Biochemist: This site on a bacterial Trm112 family protein poses a problem of mixed chemistry: leucines, isoleucines, valines and a methionine share its helices and loops with acidic and basic side chains. A nanobody has to cover the greasy parts without stranding charges away from water.

The target is: MERVDPELVEILVCPKTRENVELASVEIVEKINQAISAKRIRNVDDQPVTEALQDGLIRDDGKIIYPIRDCIPVMLIGEGIPMDQLD

The starting nanobody is: EVQLQASGGGFVQPGGSLRLSCAASGSTDSVIPVGWFRQAPGKEREFVSAINIFGSSSSYYADSVKGRFTISRDNSKNTVYLQMNSLRAEDTATYYCAPNLAFRYYDDEDYWGQGTQVTVSS

The two are predicted to dock like this:
């Protein structure tokens, strides 16, 4: 599977708040990946995020993104990436 | 944390039906979605179906099982079901349920457990 199936994305919600998520834009993913490359990103578990995201699932309020790696949505609370680190 | 237990497997003739159950115990706050996976001997574990257990009942199926399998949930019992109809020999496998879709991060037998065996044979 080269890309995540949009039908799968439709059944996913934030594992913490149960708010809807959607596939992040290319611009958002590129911005996060630049910050990851600069070693400026930590996840909710306070672990460094060192691997670039293939894609991301951003919550409707824009505050958290969950990585998609190897076409697998990583819908684990601790793997969420707070978006306020990009400010 | 959460423990999921798959059950309901058995022996069935081609064209037959079985219903699998995935019962959750412990905290279900991080179970999103519940997924069914299967593994035949000598093959890689593959995705079968998933269901969102919060909000509206949204479900997703692998192409190989669409139209034959139906995933459902009973929130009052914290249980997810997989109704398997029109079973074929190629559906023979050990079936596992999991609390999320991050299956490639968990290849440990302790994570997957023993599963439930489905054997489709004449």
């Amino acid at each position: 599977m080269e890309r995540v199936d949009p039908e799968l994305v439709e059944i996913l919600v934030c594992p913490k708040t149960r708010e809807n998520v959607e596939l992040a834009s290319v611009e958002i993913v590129e911005k996060i990946n630049q910050a990851i490359s600069a070693k400026r990103i930590r996840n909710v578990d306070d672990q460094p995020v060192t691997e670039a995201l293939q894609d991301g699932l951003i919550r409707d309020d824009g505050k958290i993104i969950y990585p998609i790696r190897d076409c697998i949505p990583v819908m684990l609370i601790g793997e969420g990436i707070p978006m306020d680190q990009l400010d | 944390e959460v423990q999921l237990q798959a059950s309901g497997g058995g022996f069935v003739q081609p064209g037959g039906s079985l219903r699998l159950s995935c019962a959750a115990s412990g905290s279900t706050d991080s179970v999103i979605p519940v997924g069914w996976f299967r593994q035949a001997p000598g093959k890689e574990r593959e995705f079968v179906s998933a269901i969102n257990i919060f909000g509206s009942s949204s479900s997703y199926y692998a192409d190989s099982v669409k139209g034959r399998f139906t995933i459902s949930r009973d929130n009052s019992k914290n249980t997810v079901y997989l109704q398997m109809n029109s079973l074929r020999a190629e559906d023979t496998a050990t079936y596992y349920c999991a609390p999320n879709l991050a299956f490639r991060y968990y290849d440990d037998e302790d994570y997957w457990g023993q599963g439930t065996q489905v054997t489709v044979s004449s």

Structural biologist: Every structure and binding effect here is computed rather than measured. Numbering is sequential along each chain, not by an antibody scheme. At the start, the binder's CDR1 and CDR2 loops meet the target between I11 and R18, while CDR3 reaches target L8 and the stretch from R69 to L76. In the binder's framework, Y60 hydrogen-bonds to target D5, and K66 pairs with target E7.

Biochemist: In CDR3, R104 forms a salt bridge with target D70 and rests against I72. Can I order R104A without worrying about losing binding?

Structural biologist: Yes, binding is predicted to improve, and this design becomes the parent, the one further mutations build on. Alanine only grazes I72, but its neighbours rearrange. Binder N100 gains a hydrogen bond to the target's M75 backbone, and A102 meets target V74. Binder Y105 moves from V74 to I72, which binder F103 leaves. Removing the long arginine may let the loop settle better.

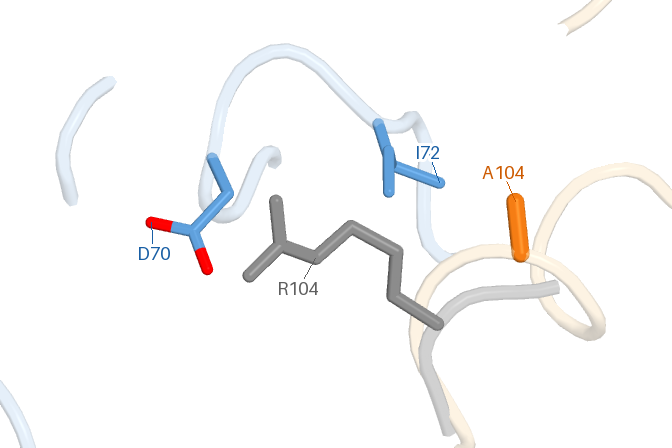
R104A beside target D70 and I72, with the old side chain gray, the new one orange and target residues blue. Throughout, dashed lines are the polar contacts of just the one model drawn; the text goes by what most predictions agree on, which may be fewer bonds.

Biochemist: The parent's Y106, in CDR3, hydrogen-bonds to target E79. Would you expect Y106K to help it engage?

Structural biologist: No, I would expect it to hinder engagement. The prediction gives no reliable pose, so there are no new contacts to read. A positive charge near glutamate apparently cannot replace what tyrosine supplies.

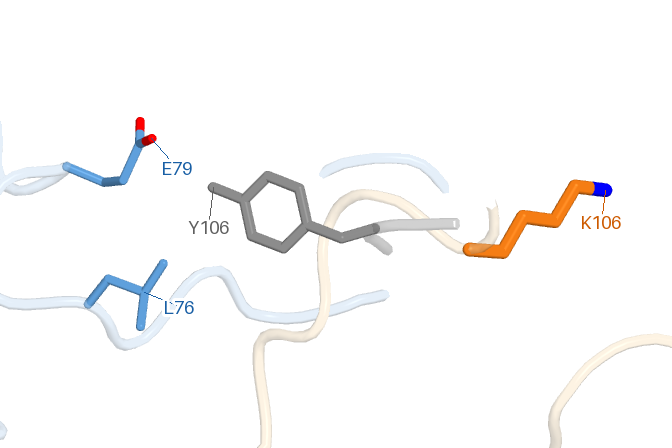
Y106K with target L76 and E79.

Biochemist: Also in CDR3, A102 touches target V74 and L76, and Y105 lies against target R69 and I72. Does binding get worse or better with A102Q plus Y105I?

Structural biologist: Much worse, the prediction says, and the binder's placement is uncertain. Glutamine may crowd a nonpolar spot, or isoleucine may fit poorly where the ring sits; their effects cannot be separated.

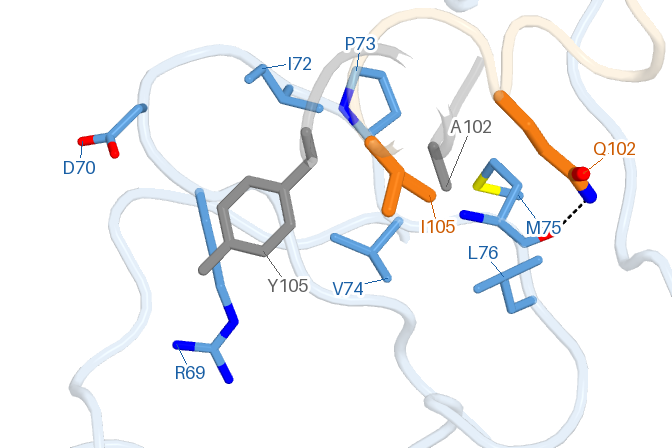
A102Q and Y105I near target R69, I72, V74 and L76.

Biochemist: In CDR1, D29 just brushes target P15 and R18, while I32 sits against V13 and P15. Should D29R with I32W be avoided?

Structural biologist: Yes, predicted binding drops sharply, leaving no trustworthy pose. Arginine could repel target R18, and tryptophan could be too bulky for the space isoleucine fills.

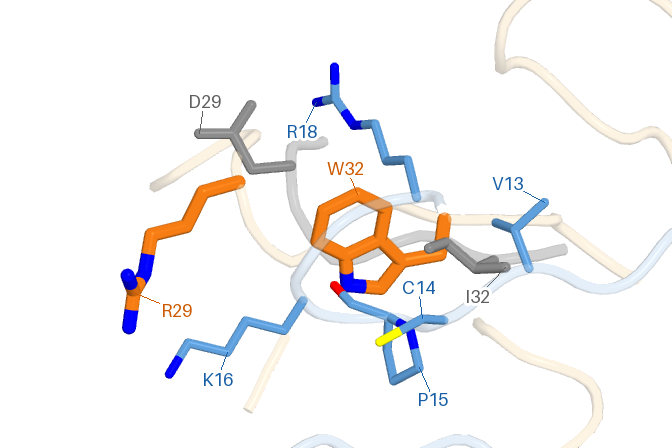
D29R and I32W near target V13, P15 and R18.

Biochemist: Binder A104 grazes target I72, and Y106 has its hydrogen bond to target E79. Is binding gained or reduced with A104Q plus Y106R?

Structural biologist: Reduced, in the model, with no dependable contacts to inspect. Again a cation replaces tyrosine 106 in a weaker design, although here the glutamine may share the blame.

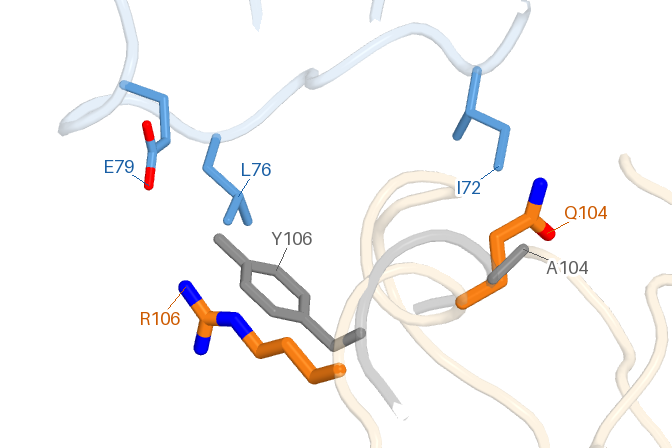
A104Q and Y106R with target I72, L76 and E79.

Biochemist: CDR3's L101 contacts target L8. Can I safely order L101T together with Y106L, which replaces the partner of target E79?

Structural biologist: No, binding is expected to drop. The pose is unresolved, but threonine offers less hydrophobic surface than leucine, and leucine at 106 lacks both ring and hydroxyl. Either could matter.

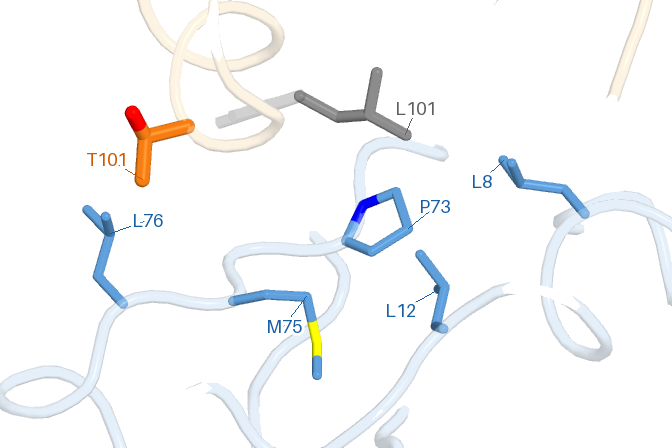
L101T laid onto the parent's pose, near target L8, L12 and M75.

Biochemist: Binder Y105 leans on target R69 and I72. Would you expect Y105L to help?

Structural biologist: No, predicted engagement is about the same, so the parent stays. Leucine keeps the I72 contact but not R69, suggesting that an aliphatic side chain can serve here. Binder Y106 also loses its hydrogen bond to target E79, so that bond alone probably doesn't explain the Y106K result.

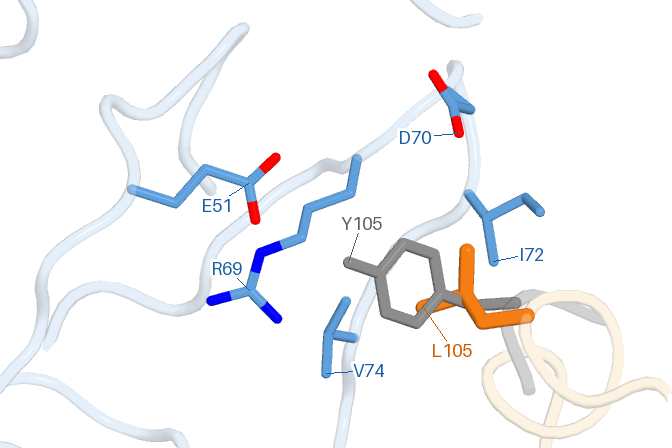
Y105L beside target R69, I72 and V74.

Biochemist: In CDR3, N100 hydrogen-bonds to the target's M75 backbone and touches L76. Is binding worse or better with N100F plus Y105Q, which changes the residue on target R69 and I72?

Structural biologist: Far worse, by prediction, and no convincing complex emerges. Phenylalanine's side chain cannot make asparagine's hydrogen bond, a plausible cost, but glutamine at 105 may contribute too.

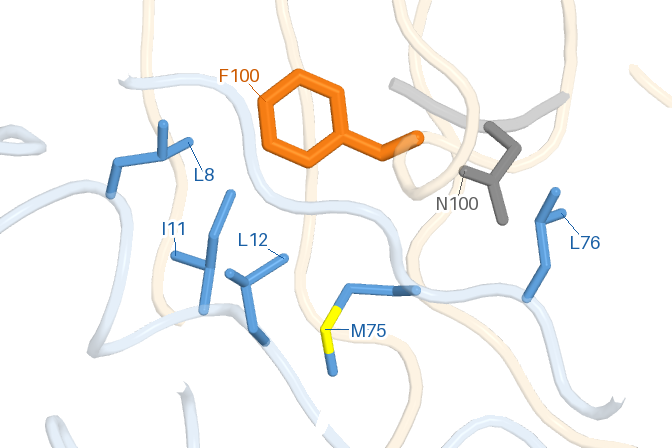
N100F near target L12, M75 and L76.

Biochemist: In CDR2, N52 lies against target I11 and hydrogen-bonds to its backbone. Should I avoid combining N52Y with Y106K, at the contact with target E79?

Structural biologist: Yes, computed binding falls steeply, with no settled pose. The loss exceeds that from Y106K alone, suggesting that tyrosine at 52 adds harm, perhaps because a large ring cannot reproduce a small amide's approach to the backbone.

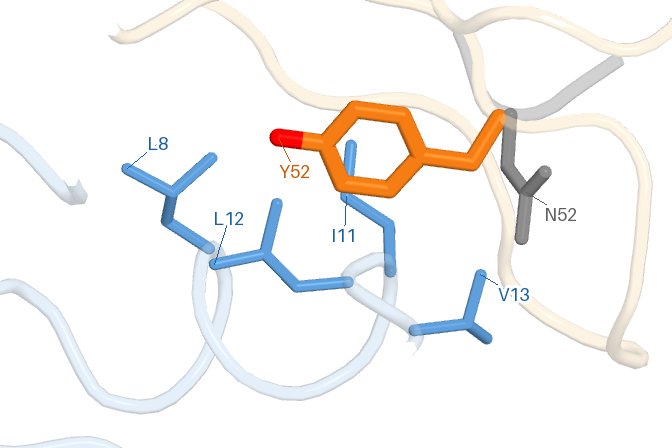
N52Y laid onto the parent's pose, beside target I11, L12 and V13.

Biochemist: Binder D29 skims target P15 and R18, and N52 holds the target's I11 backbone. Is binding gained or reduced with D29A plus N52D?

Structural biologist: Greatly reduced, in the prediction, and the geometry is uncertain. Aspartate matches asparagine in size but exchanges a hydrogen-bond donor for a charge, which would suit a backbone carbonyl poorly. Still, D29A cannot be excluded as a cause.

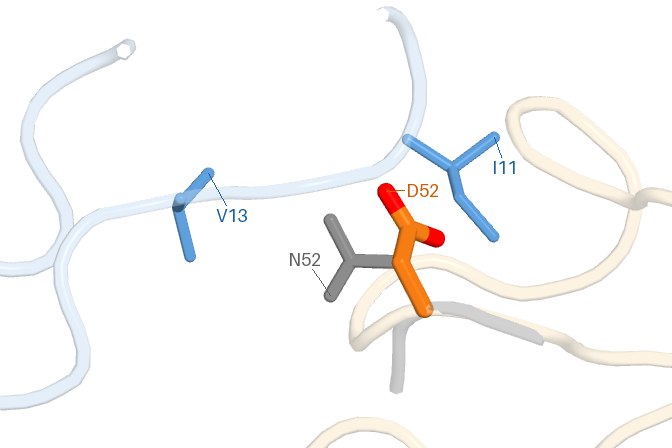
N52D laid onto the parent's pose, with target I11 and V13.

Biochemist: Returning to binder Y105, against target R69 and I72, can I order Y105Q alone without losing binding?

Structural biologist: No, modelled binding drops. Without a credible pose I can only infer why: leucine is tolerated, so polar glutamine may cover the greasy surface around target I72 less well.

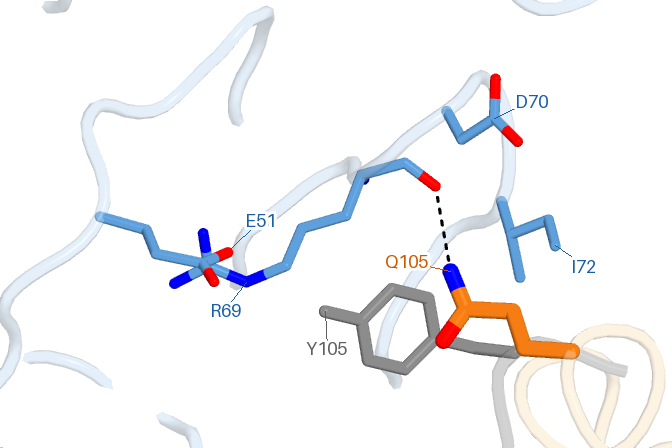
Y105Q near target R69, D70 and I72.

Biochemist: Would you expect Y105E to help at that same contact with target R69 and I72?

Structural biologist: No, it is predicted to hinder engagement severely. Glutamate could in principle pair with R69, but no reliable arrangement appears. Burying a charge against I72, with the target's acidic D70 nearby, may cost too much.

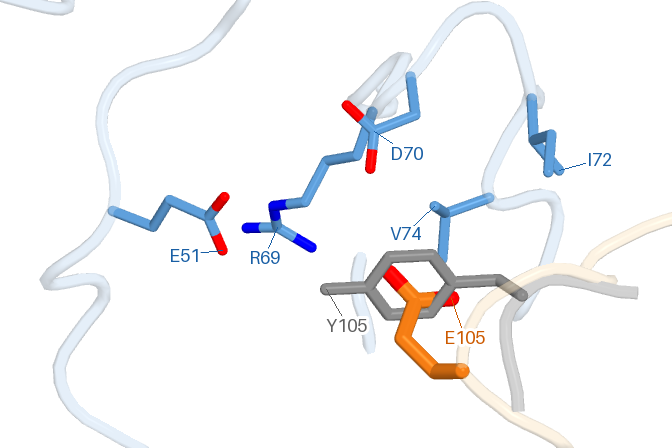
Y105E with target E51, R69, D70 and I72.

Biochemist: Binder L101 rests on target L8. Does L101F make binding worse or better?

Structural biologist: Most likely much worse, and the prediction cannot place the binder with confidence. Both residues are hydrophobic, so I suspect shape: the broad, rigid ring may not fit where leucine does.

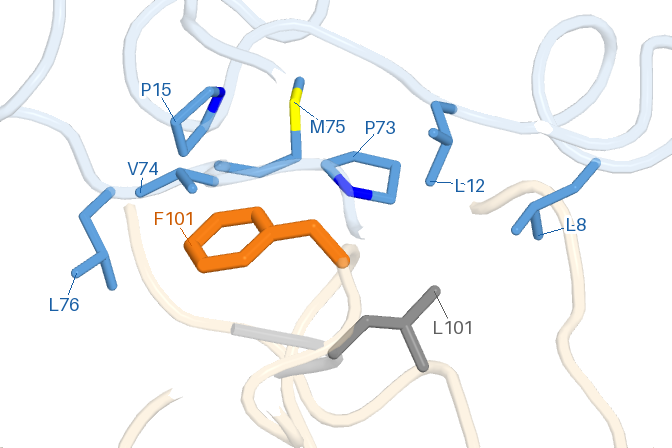
L101F among target L8, L12, P73 and M75.

Biochemist: CDR1's P33 contacts target I11 and L12, and binder Y105 still meets target R69 and I72. Should P33V with Y105L be avoided?

Structural biologist: No, it boosts predicted binding greatly and becomes the parent, retaining R104A. V33 sits on target L12, and L105 now meets target R69, V74 and E79. Binder I32 gains target L12, framework F47 reaches target L8, and N100 adds a backbone-to-backbone hydrogen bond with target M75, though A102 leaves target V74. Since Y105L alone is neutral, P33V appears decisive, by itself or in concert with it. Replacing proline may free CDR1 to seat differently.

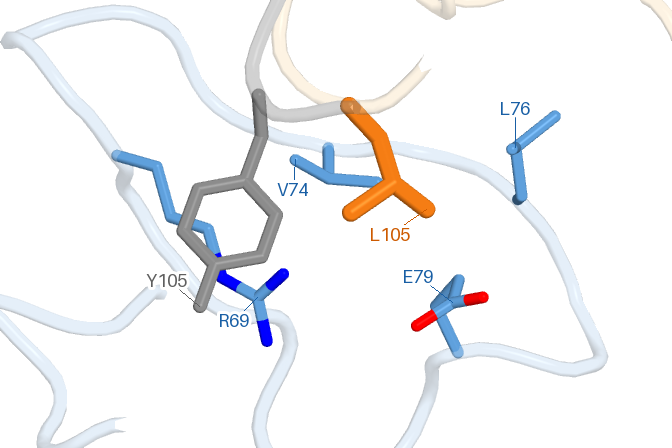
Y105L with the old binder laid onto the new pose, near target R69, V74 and E79.

Biochemist: Binder N100 now lies against target M75 with both those hydrogen bonds, and F103 touches target I72. Is binding gained or reduced with N100K plus F103V?

Structural biologist: Heavily reduced, as computed, with no clear bound arrangement. A long, charged lysine probably cannot mimic the amide's fit at M75, although this pair doesn't isolate it.

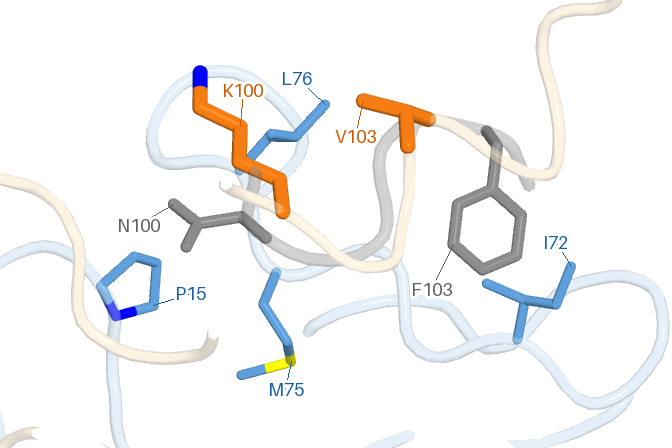
N100K and F103V near target I72, M75 and L76.

Biochemist: Can I order F103G without risking binding? It removes the CDR3 ring from target I72.

Structural biologist: Yes, binding is predicted to hold steady, though the parent keeps F103. Glycine makes no lasting target contact, so the ring seems dispensable. That points suspicion toward N100K in the previous design.

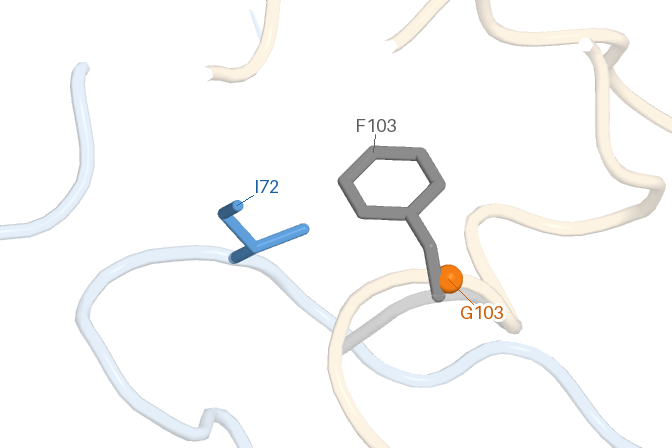
F103G beside target I72.

Biochemist: Binder I32 now contacts target L12, V13, P15 and R18, and A104 rests on target I72. Would you expect I32E with A104V to help?

Structural biologist: No, modelled engagement suffers badly. V104 still meets I72, but E32 keeps only V13 and P15. Binder V33 loses target L12, F47 loses target L8, and N100 loses its backbone-to-backbone bond. New contacts from binder Y60, N100 and A102 to target I11, L76 and V74, respectively, don't compensate. A carboxylate on a nonpolar patch is a plausible cause, though valine may also shift CDR3.

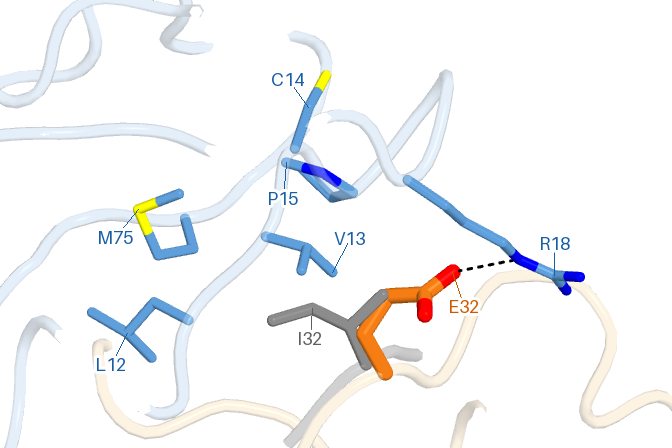
I32E among target L12, V13, P15 and R18.

Biochemist: In CDR2, I53 has no persistent target contact, and F54 lies against target R18. Is binding worse or better with I53T plus F54L?

Structural biologist: Better, the prediction says, and both mutations are kept. L54 retains R18 and adds target V13, while T53 still makes no stable contact. Leucine may fit that corner better, but an indirect effect of threonine remains possible.

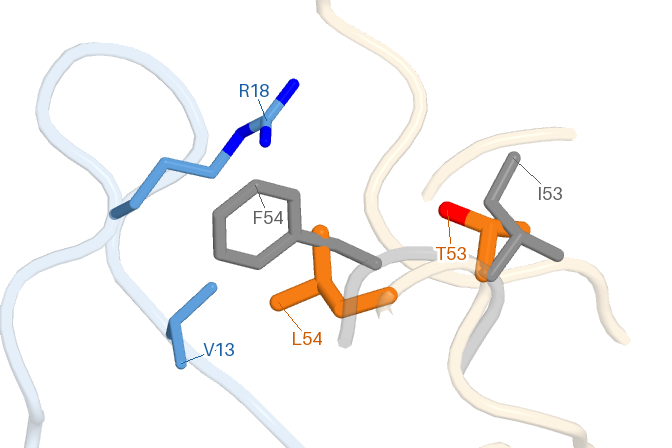
I53T and F54L with target V13 and R18.

Biochemist: Which design comes out best overall?

Structural biologist: That one, carrying P33V, I53T, F54L, R104A and Y105L. It is predicted to bind far better than the start, with a confidently modelled interface.

Its sequence is: EVQLQASGGGFVQPGGSLRLSCAASGSTDSVIVVGWFRQAPGKEREFVSAINTLGSSSSYYADSVKGRFTISRDNSKNTVYLQMNSLRAEDTATYYCAPNLAFALYDDEDYWGQGTQVTVSS

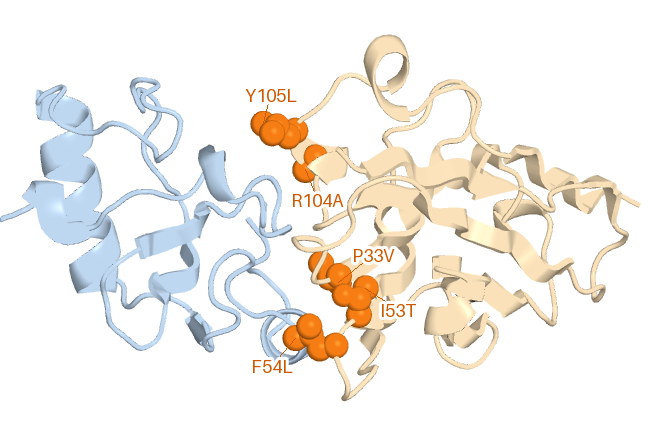
The whole final complex, with the target pale blue, the binder pale orange and side chains that differ from the start as orange spheres.

Biochemist: So what does this target want from a binder?

Structural biologist: The predictions favor moderately sized aliphatic side chains over its nonpolar surface. Binder I32 covers target V13, P15 and M75; V33 covers target L12; and L54 meets target V13 and R18. In CDR3, L101 fits among target L8, L12, I72 and P73, A102 touches target L76, and L105 rests on target V74 and E79.

They also favor keeping the binder's small amides, N52 and N100, which hydrogen-bond to the target backbone at I11 and M75, though the evidence comes from paired mutations. Framework F47, Y60 and K66 contact the target around D5, E7 and L8, but no mutation tests them. On the binder, alanine is preferred to arginine at 104 despite the lost salt bridge, and 103 can do without its ring.

The predictions argue against glutamine or glutamate at 105, phenylalanine at 101 and lysine at 106. More tentatively, they argue against bulky rings or charges at 32, 52 and 100, even where an opposite charge lies nearby on the target.